The target is a DUF1801 domain-containing protein from Paenibacillus.

Target sequence: MHEAVAEYVGNLKPHHKRAVLLLRELVLERLPHAEEGFGHGFPLYRLRREPVVGIAHRKKGLMLYIMRPELVASYSDRLAGQLDGKSCICLKRAGKPLRDDLFPVIEEMLLAL

Starting antibody Fv, numbered sequentially along each chain: VH: QVQLQQSGPGLVKPSGTLSLTCAVSGASINIPYIDSWVRQSPGRGLEWIGGIRYGGYTNYSPSLKSRVTMSVDQPKNQFSLHLTSVTAADTAVYYCARIRSSEVYWGQGTLVTVSS VL: DIQLTQSPSSLSVSVGDRVTITCRASQAIKYYLAWYQQKPGKAPKLLLYAADILQSGVPSRFSGSGSGTDFTLTISSLQPEDFATYYCQHQGLTHFFGGGTKVEIK

Modelled complex:
């Protein structure tokens, strides 16, 4: 685990930490060539030096950034209600369970990167 | 250390149901592996049957989809395969596996013979 | 459905030979390909994943290359313990195997 990512995760409350770690494992599983880093205040993943994925625990909830807006748009019907902008998918809101029902869709998107 | 132990009958009658269970030790089944079944007919290649992803989501081989179900028993730390309406063509060594891109753990294999 | 075609189906080779096995996917699968070695009576062993990443503990004489549809496994100098059957596998949402390549002693 990248040093800054470990610090970020270590400062999260237990339920948020578990959710971030699960999503991180999904990302690393599907992007084995990705370089783990830290940028813009959250874990950031790069392919060919370009950022492609971000995992951010925000006030709104747990966000997954997929930094290919056209790809995200092509999945909009299967992500309806969870898109926040062109590249951001909300996977957990306060008081609600993690949307791990979307993991099959997320895996398809990761495999397309 | 992660270990997979298979159990289930090695003889099944034609038209019956093949049922196998894979017990996982040394790791929780709640870790995001793909819990999979693979078979190999005598003297033939490996055939992927299907897998269960984190959250219980399944993908099955299209050729077997109509006859296969897989399930997870979280309290027992086990996952299972059920294949219905078996014929002699289903005679094979069956493997369970826990698969990630960088790590694969295999069960010991179970020869299942479909014969009257 | 992703179909994987391995070639050749068998090889007759000598210790020290360079061995090349190919795997062709019916459609582009990027780098989501693994290679396995299987010996009789044993479960398959993962050699490489993500097309070219060597699994821990696998000898450096094994290497992989390719992306898209055409993939290659290479054994630079075959050793006696390398006589086995080799399989490619797509590691996407489905995990289809190739037909296998038997590498046997000449």
């Amino acid at each position: 685990m990248h040093e800054a990512v470990a610090e970020y995760v270590g400062n999260l409350k237990p339920h948020h930490k578990r959710a971030v770690l699960l999503l991180r494992e999904l990302v690393l599983e599907r992007l084995p060539h990705a370089e783990e880093g830290f940028g813009h205040g959250f874990p950031l993943y790069r392919l060919r030096r370009e950022p492609v994925v971000g995992i951010a625990h925000r006030k709104k909830g747990l966000m997954l950034y997929i930094m290919r807006p056209e790809l995200v748009a092509s999945y909009s019907d299967r992500l309806a209600g969870q898109l926040d902008g062109k590249s951001c998918i909300c996977l957990k809101r306060a008081g609600k369970p993690l949307r791990d029902d979307l993991f099959p869709v997320i895996e398809e998107m990761l495999l397309a990167l | 250390q992660v270990q997979l132990q298979q159990s289930g009958p090695g003889l099944v009658k034609p038209s019956g149901t093949l049922s196998l269970t894979c017990a996982v030790s040394g790791a929780s089944i709640n870790i995001p592996y793909i819990d999979s079944w693979v078979r190999q007919s005598p003297g033939r290649g490996l055939e992927w049957i299907g897998g269960i992803r984190y959250g219980g989501y399944t993908n099955y081989s299209p050729s077997l989809k109509s006859r296969v179900t897989m399930s997870v028993d979280q309290p027992k730390n086990q996952f299972s395969l059920h294949l219905t309406s078996v014929t002699a063509a289903d005679t094979a060594v069956y493997y369970c596996a826990r698969i990630r891109s960088s790590e694969v753990y295999w069960g010991q294999g179970t020869l299942v013979t479909v014969s009257s | 459905d992703i179909q994987l075609t391995q070639s050749p189906s068998s090889l007759s080779v000598s210790v020290g030979d360079r061995v090349t096995i190919t795997c062709r996917a019916s459609q582009a699968i990027k780098y989501y390909l693994a290679w396995y070695q299987q010996k009789p009576g044993k479960a398959p062993k993962l050699l490489l994943y993500a097309a070219d990443i060597l699994q821990s503990g696998v000898p450096s004489r094994f290497s992989g290359s390719g992306s898209g549809t055409d993939f290659t496994l290479t054994i630079s100098s075959l050793q006696p313990e390398d006589f086995a059957t080799y399989y490619c596998q797509h590691q996407g949402l489905t995990h289809f195997f190739g037909g296998g390549t038997k590498v046997e002693i000449k």

All structures and effects here come from computed models of the interface, not from measurement.

## Mutant 1

Serine goes in place of VH Arg100, which forms salt bridges with target Glu25 and Glu29, and aspartate in place of VL Gly92, whose backbone hydrogen-bonds to target Arg30. Predicted binding is far weaker, so the starting design remains the reference. No reliable binding arrangement emerges, and neither substitution can be singled out.

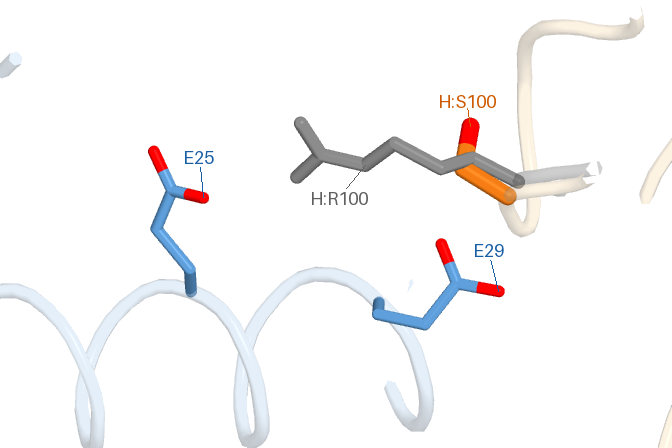
Serine (orange) in place of VH Arg100 (gray), overlaid on the reference pose beside target Glu25 and Glu29 (blue). These views use one predicted model apiece and draw its polar contacts as dashes; only those that persist from model to model count as bonds in the text.

## Mutant 2

This mutant has leucine in place of VL Tyr32, a CDR-L1 residue that hydrogen-bonds to the backbone of target Arg30 and rests against target Arg30 and Leu111. Predicted affinity falls sharply. The Fv's placement becomes uncertain, plausibly because leucine offers neither the hydroxyl nor the flat ring.

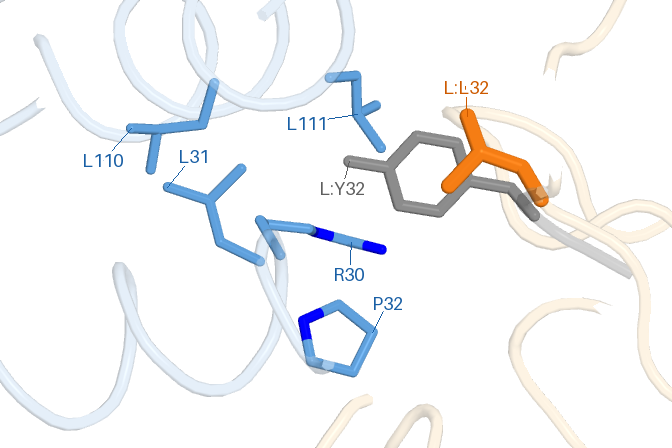
Leucine in place of VL Tyr32, overlaid on the reference pose near target Arg30 and Leu111.

## Mutant 3

Tyrosine goes in place of both VH Arg53, which pairs with target Glu107 close to the like charge of target Arg30, and VH Arg100, which pairs with target Glu25 and Glu29. Together they are predicted to weaken binding greatly, leaving no dependable pose. Losing positive charge opposite these glutamates may contribute, though each position's share is unknown.

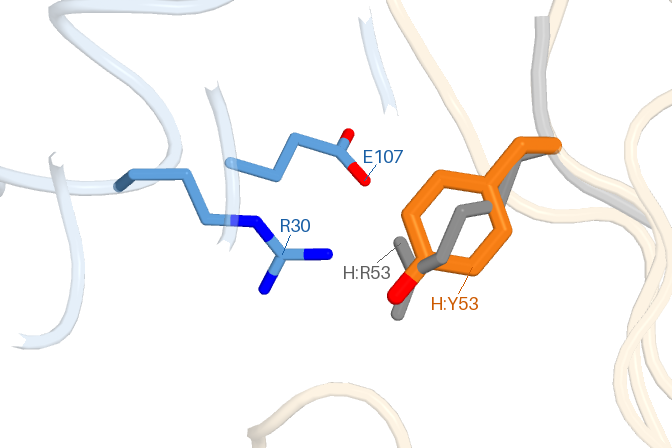
Tyrosine in place of VH Arg53, overlaid on the reference pose near target Arg30 and Glu107.

## Mutant 4

In CDR-H1, valine stands in place of VH Ile31, which only grazes target Glu25. Predicted binding is much stronger, and this mutant becomes the reference. Valine makes no consistent target contact, but neighbouring VH Pro32 now reaches target Leu26. A shorter side chain may let the loop settle better, although the contacts hardly explain so large a gain.

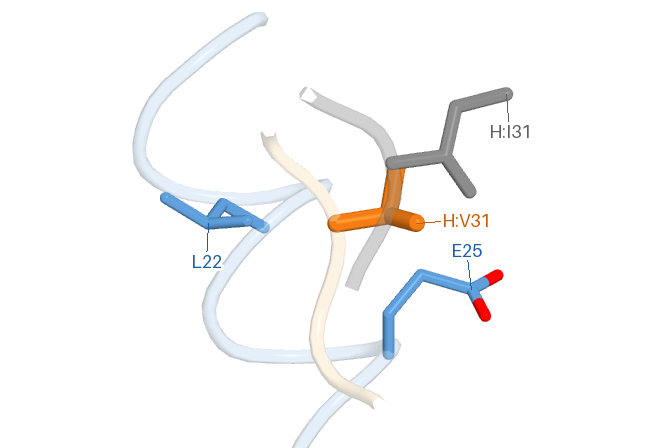
Valine in place of VH Ile31, with target Leu22 and Glu25.

## Mutant 5

CDR-H3 receives methionine in place of VH Arg100, the partner of target Glu25 and Glu29, and isoleucine in place of VH Ser101, which hydrogen-bonds to that same Glu29. Predicted affinity rises, and both substitutions join the reference.

Methionine only brushes target Glu29, while isoleucine keeps the backbone hydrogen bond and lies against target Arg30. VH Arg53 gains contacts with target Pro104 and Glu108, while VH Pro32 and Tyr54 lose some packing. The new contacts may outweigh the lost salt bridges, which often contribute little when exposed to water, but the credit belongs to the pair.

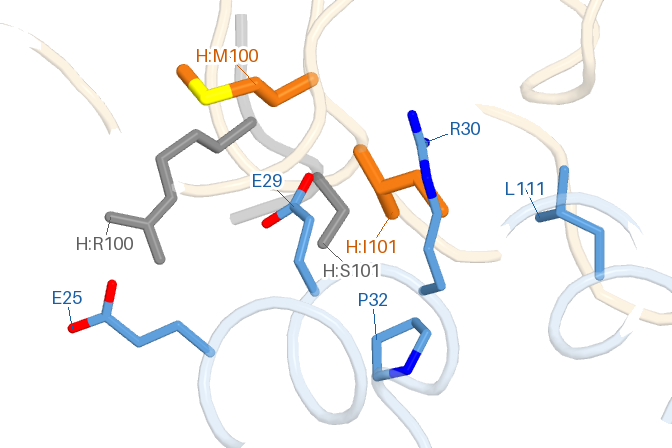
Methionine and isoleucine in place of VH Arg100 and Ser101, with target Glu25, Glu29 and Arg30.

## Mutant 6

The substitutions are glycine in place of VH Met100, lightly touching target Glu29, and leucine in place of VL Ile53, which sits against target Pro32 and His33. Predicted binding is weaker. Both positions keep their contacts, so these offer no explanation; glycine may loosen CDR-H3, or leucine may fit less snugly.

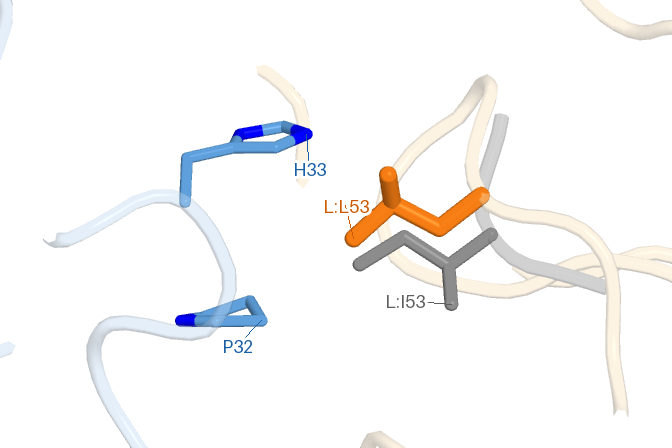
Leucine in place of VL Ile53, with target Pro32 and His33.

## Mutant 7

Isoleucine goes in place of VL Leu93, a CDR-L3 residue lying on a target helix at Glu108 and Leu111. Predicted affinity falls. Isoleucine touches target Glu108 but misses Leu111, and VH Arg53 loses its hydrogen bond to target Pro104. Branching closer to the backbone probably spoils the reach to the hydrophobic partner.

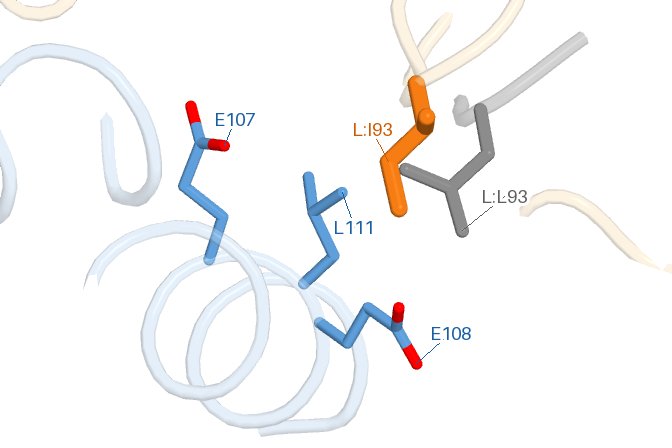
Isoleucine in place of VL Leu93, with target Glu107, Glu108 and Leu111.

## Mutant 8

This mutant carries arginine in place of VH Tyr54, which hydrogen-bonds to target Asp100 and touches target Pro104, and proline in place of VL Tyr31, which covers target Pro32 and His33. Predicted binding is far weaker, with no well-defined complex. Arginine may be a poor stand-in for the ring, or proline may distort CDR-L1.

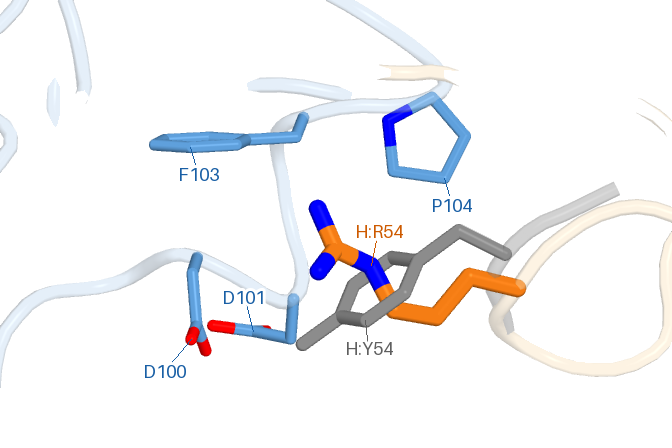
Arginine in place of VH Tyr54, with target Asp100, Phe103 and Pro104.

## Mutant 9

Phenylalanine goes in place of VL Tyr32, which bonds to the target Arg30 backbone and touches target Leu111, and in place of framework VL Tyr49, which skims target Pro32. Predicted affinity falls steeply, and the Fv cannot be placed reliably. Only hydroxyl groups are removed, making the VL Tyr32 hydrogen bond the likelier loss, though it is not tested separately.

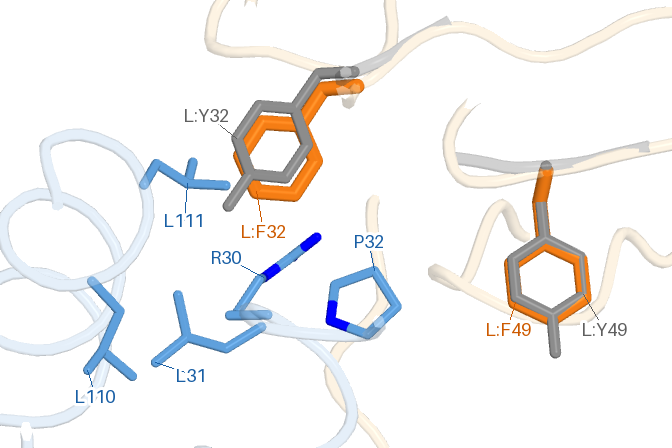
Phenylalanine in place of VL Tyr32 and Tyr49, overlaid on the reference pose near target Arg30, Pro32 and Leu111.

## Mutant 10

Valine stands in place of VH Ile101, which touches target Arg30 and bonds through its backbone to target Glu29. Predicted binding is essentially unchanged, and the reference keeps isoleucine. Valine preserves the hydrogen bond and leans on target Glu29 and Pro32 instead, suggesting that either branched side chain serves.

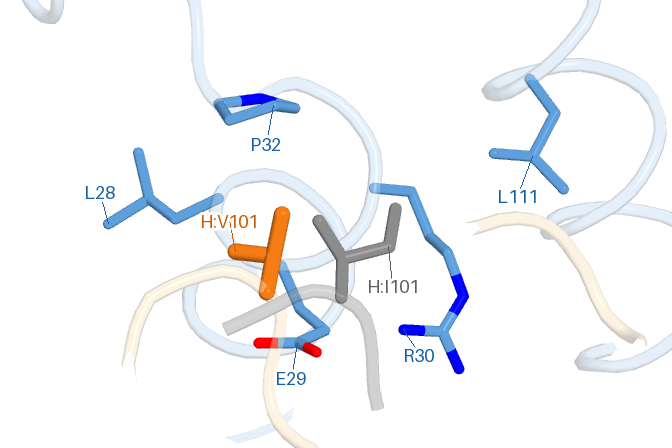
Valine in place of VH Ile101, with target Glu29, Arg30 and Pro32.

## Mutant 11

Proline goes in place of VH Val31, which in this reference contacts target Glu25 and Glu29, and glutamate in place of VH Ser102, whose backbone and side chain hydrogen-bond to target Glu29. The pair is predicted to weaken binding severely. Neither new residue holds a lasting target contact. Repulsion between glutamates and a proline-altered CDR-H1 are both possible causes.

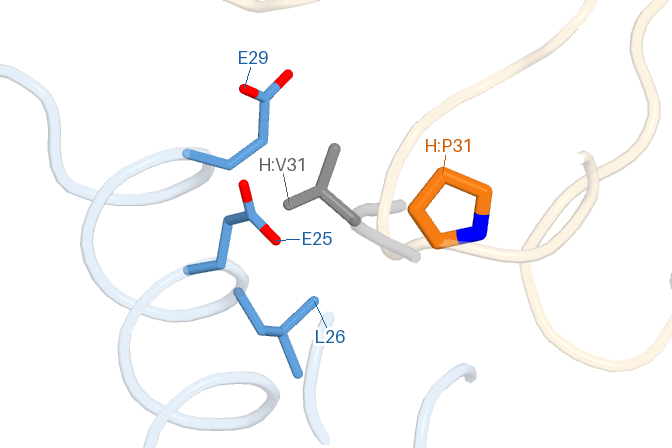
Proline in place of VH Val31, with target Glu25, Leu26 and Glu29.

## Mutant 12

The substitution is asparagine in place of VL Tyr32, the residue spanning target Leu111 and the target Arg30 backbone. Predicted binding is much weaker, and no trustworthy pose results. Asparagine can donate a hydrogen bond, but is probably too short to reproduce tyrosine's bond and packing.

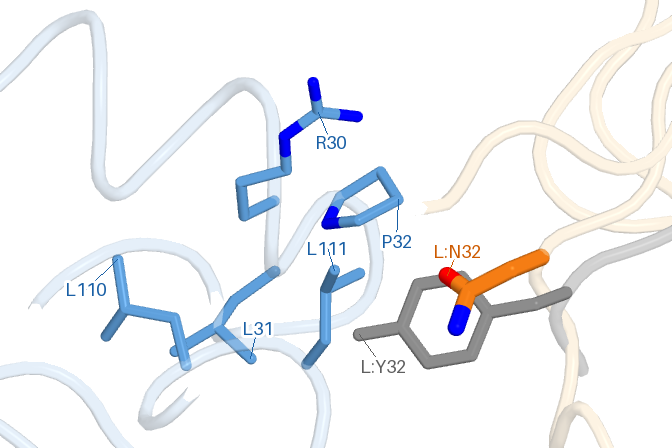
Asparagine in place of VL Tyr32, with target Arg30 and Leu111.

## Mutant 13

Serine goes in place of VL Tyr31, whose ring lies against the target loop at Pro32 and His33. Predicted affinity holds about level, and the reference retains tyrosine. Serine scarcely reaches target His33, while VH Pro32 and Tyr33 gain contacts with target Glu25. The ring appears dispensable, or these shifts compensate for it.

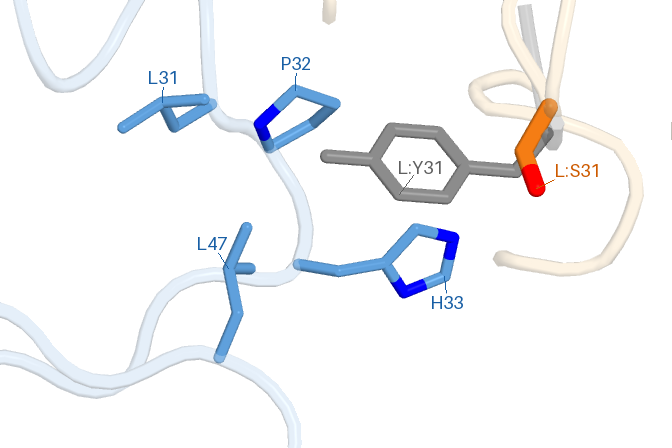
Serine in place of VL Tyr31, with target Pro32 and His33.

## Mutant 14

This mutant has alanine in place of VH Pro32, which contacts target Leu26, Glu29 and Arg30, and valine in place of VH Ile101, which engages target Glu29 and Arg30. Predicted affinity falls markedly. Alanine retains only target Leu26, while valine behaves as in mutant 10. Since valine alone is neutral, alanine is the probable cause, perhaps because it covers less of the helix.

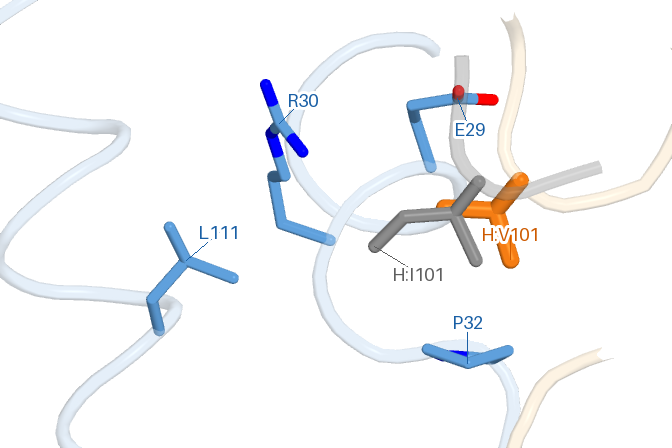
Valine in place of VH Ile101, with target Glu29, Arg30, Pro32 and Leu111.

## Mutant 15

Leucine goes in place of VH Pro32, which rests on target Leu26, Glu29 and Arg30. This is predicted to strengthen binding, and the mutant becomes the reference. Leucine spreads over target Glu25, Leu26 and Glu29. Its backbone and that of VH Val31 now hydrogen-bond to target Arg30, and the valine reaches target Phe103. A larger side chain and a freer backbone may both help.

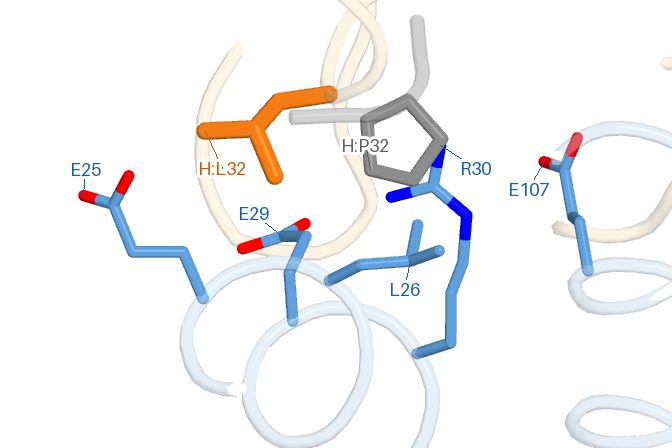
Leucine in place of VH Pro32, with target Glu25, Leu26, Glu29 and Arg30.

## Mutant 16

Asparagine goes in place of both VH Tyr54, which touches and hydrogen-bonds to target Asp100, and VL Tyr31, which covers target Pro32 and His33. Predicted binding is weaker. VH Asn54 finds no stable partner, and although VL Asn31 hydrogen-bonds to target His33, VL Ala50 loses its hold on that histidine. The earlier tolerance of serine at VL 31 points toward the loss of VH Tyr54, without proving it.

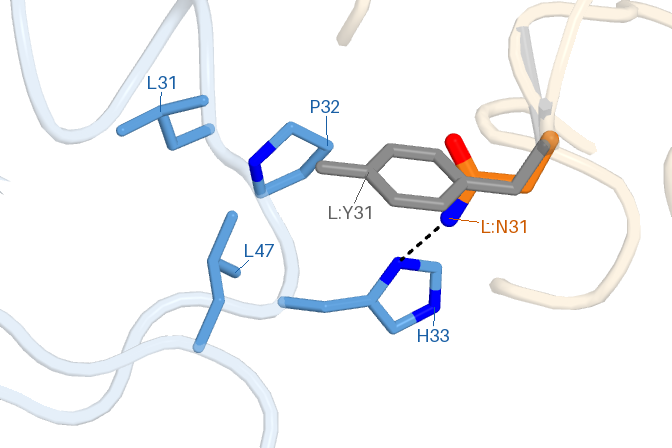
Asparagine in place of VL Tyr31, with target Pro32 and His33.

## The resulting design

Mutant 15 is the best overall, carrying VH Val31, Leu32, Met100 and Ile101 with VL unchanged. Its predicted binding is far stronger than the starting design's, and its interface is modelled with confidence.

Final sequence: VH: QVQLQQSGPGLVKPSGTLSLTCAVSGASINVLYIDSWVRQSPGRGLEWIGGIRYGGYTNYSPSLKSRVTMSVDQPKNQFSLHLTSVTAADTAVYYCARIMISEVYWGQGTLVTVSS VL: DIQLTQSPSSLSVSVGDRVTITCRASQAIKYYLAWYQQKPGKAPKLLLYAADILQSGVPSRFSGSGSGTDFTLTISSLQPEDFATYYCQHQGLTHFFGGGTKVEIK

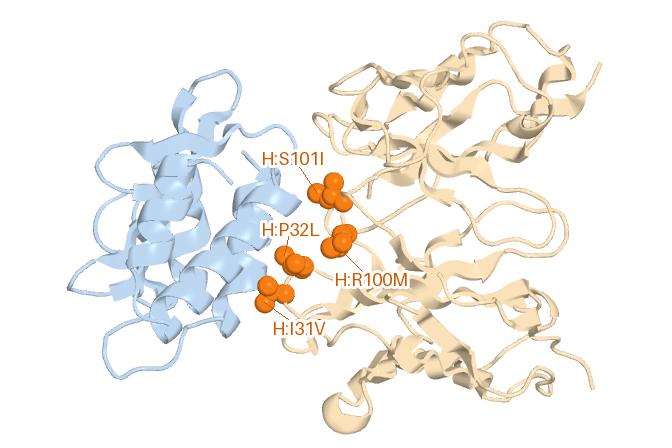
The final complex, with the target pale blue, the binder pale orange and side chains that differ from the start as orange spheres.

## What the predictions favor

Along the target helix bearing Leu22 to Arg30, the predictions favor hydrophobic side chains supported by backbone hydrogen bonds: valine at VH 31, leucine at VH 32, and isoleucine or valine at VH 101 beside VH Met100. With that CDR-H3 pairing, salt bridges from VH 100 are unnecessary, and VH Ser102 supplies hydrogen bonds to target Glu29.

They also favor tyrosine at VL 32, spanning target Arg30 and Leu111, and leucine over isoleucine at VL 93. The best design keeps VH Arg53 opposite target Glu107 and VH Tyr54 on target Asp100, though neither is tested alone. VL 31, beside target Pro32 and His33, accepts either tyrosine or serine.

The predictions argue most clearly against replacing VL Tyr32 or shrinking VH 32 to alanine. Proline at VH 31 or VL 31, glycine at VH 100, and acidic residues at VH 102 or VL 92 also look unfavorable, but that evidence comes only from paired substitutions.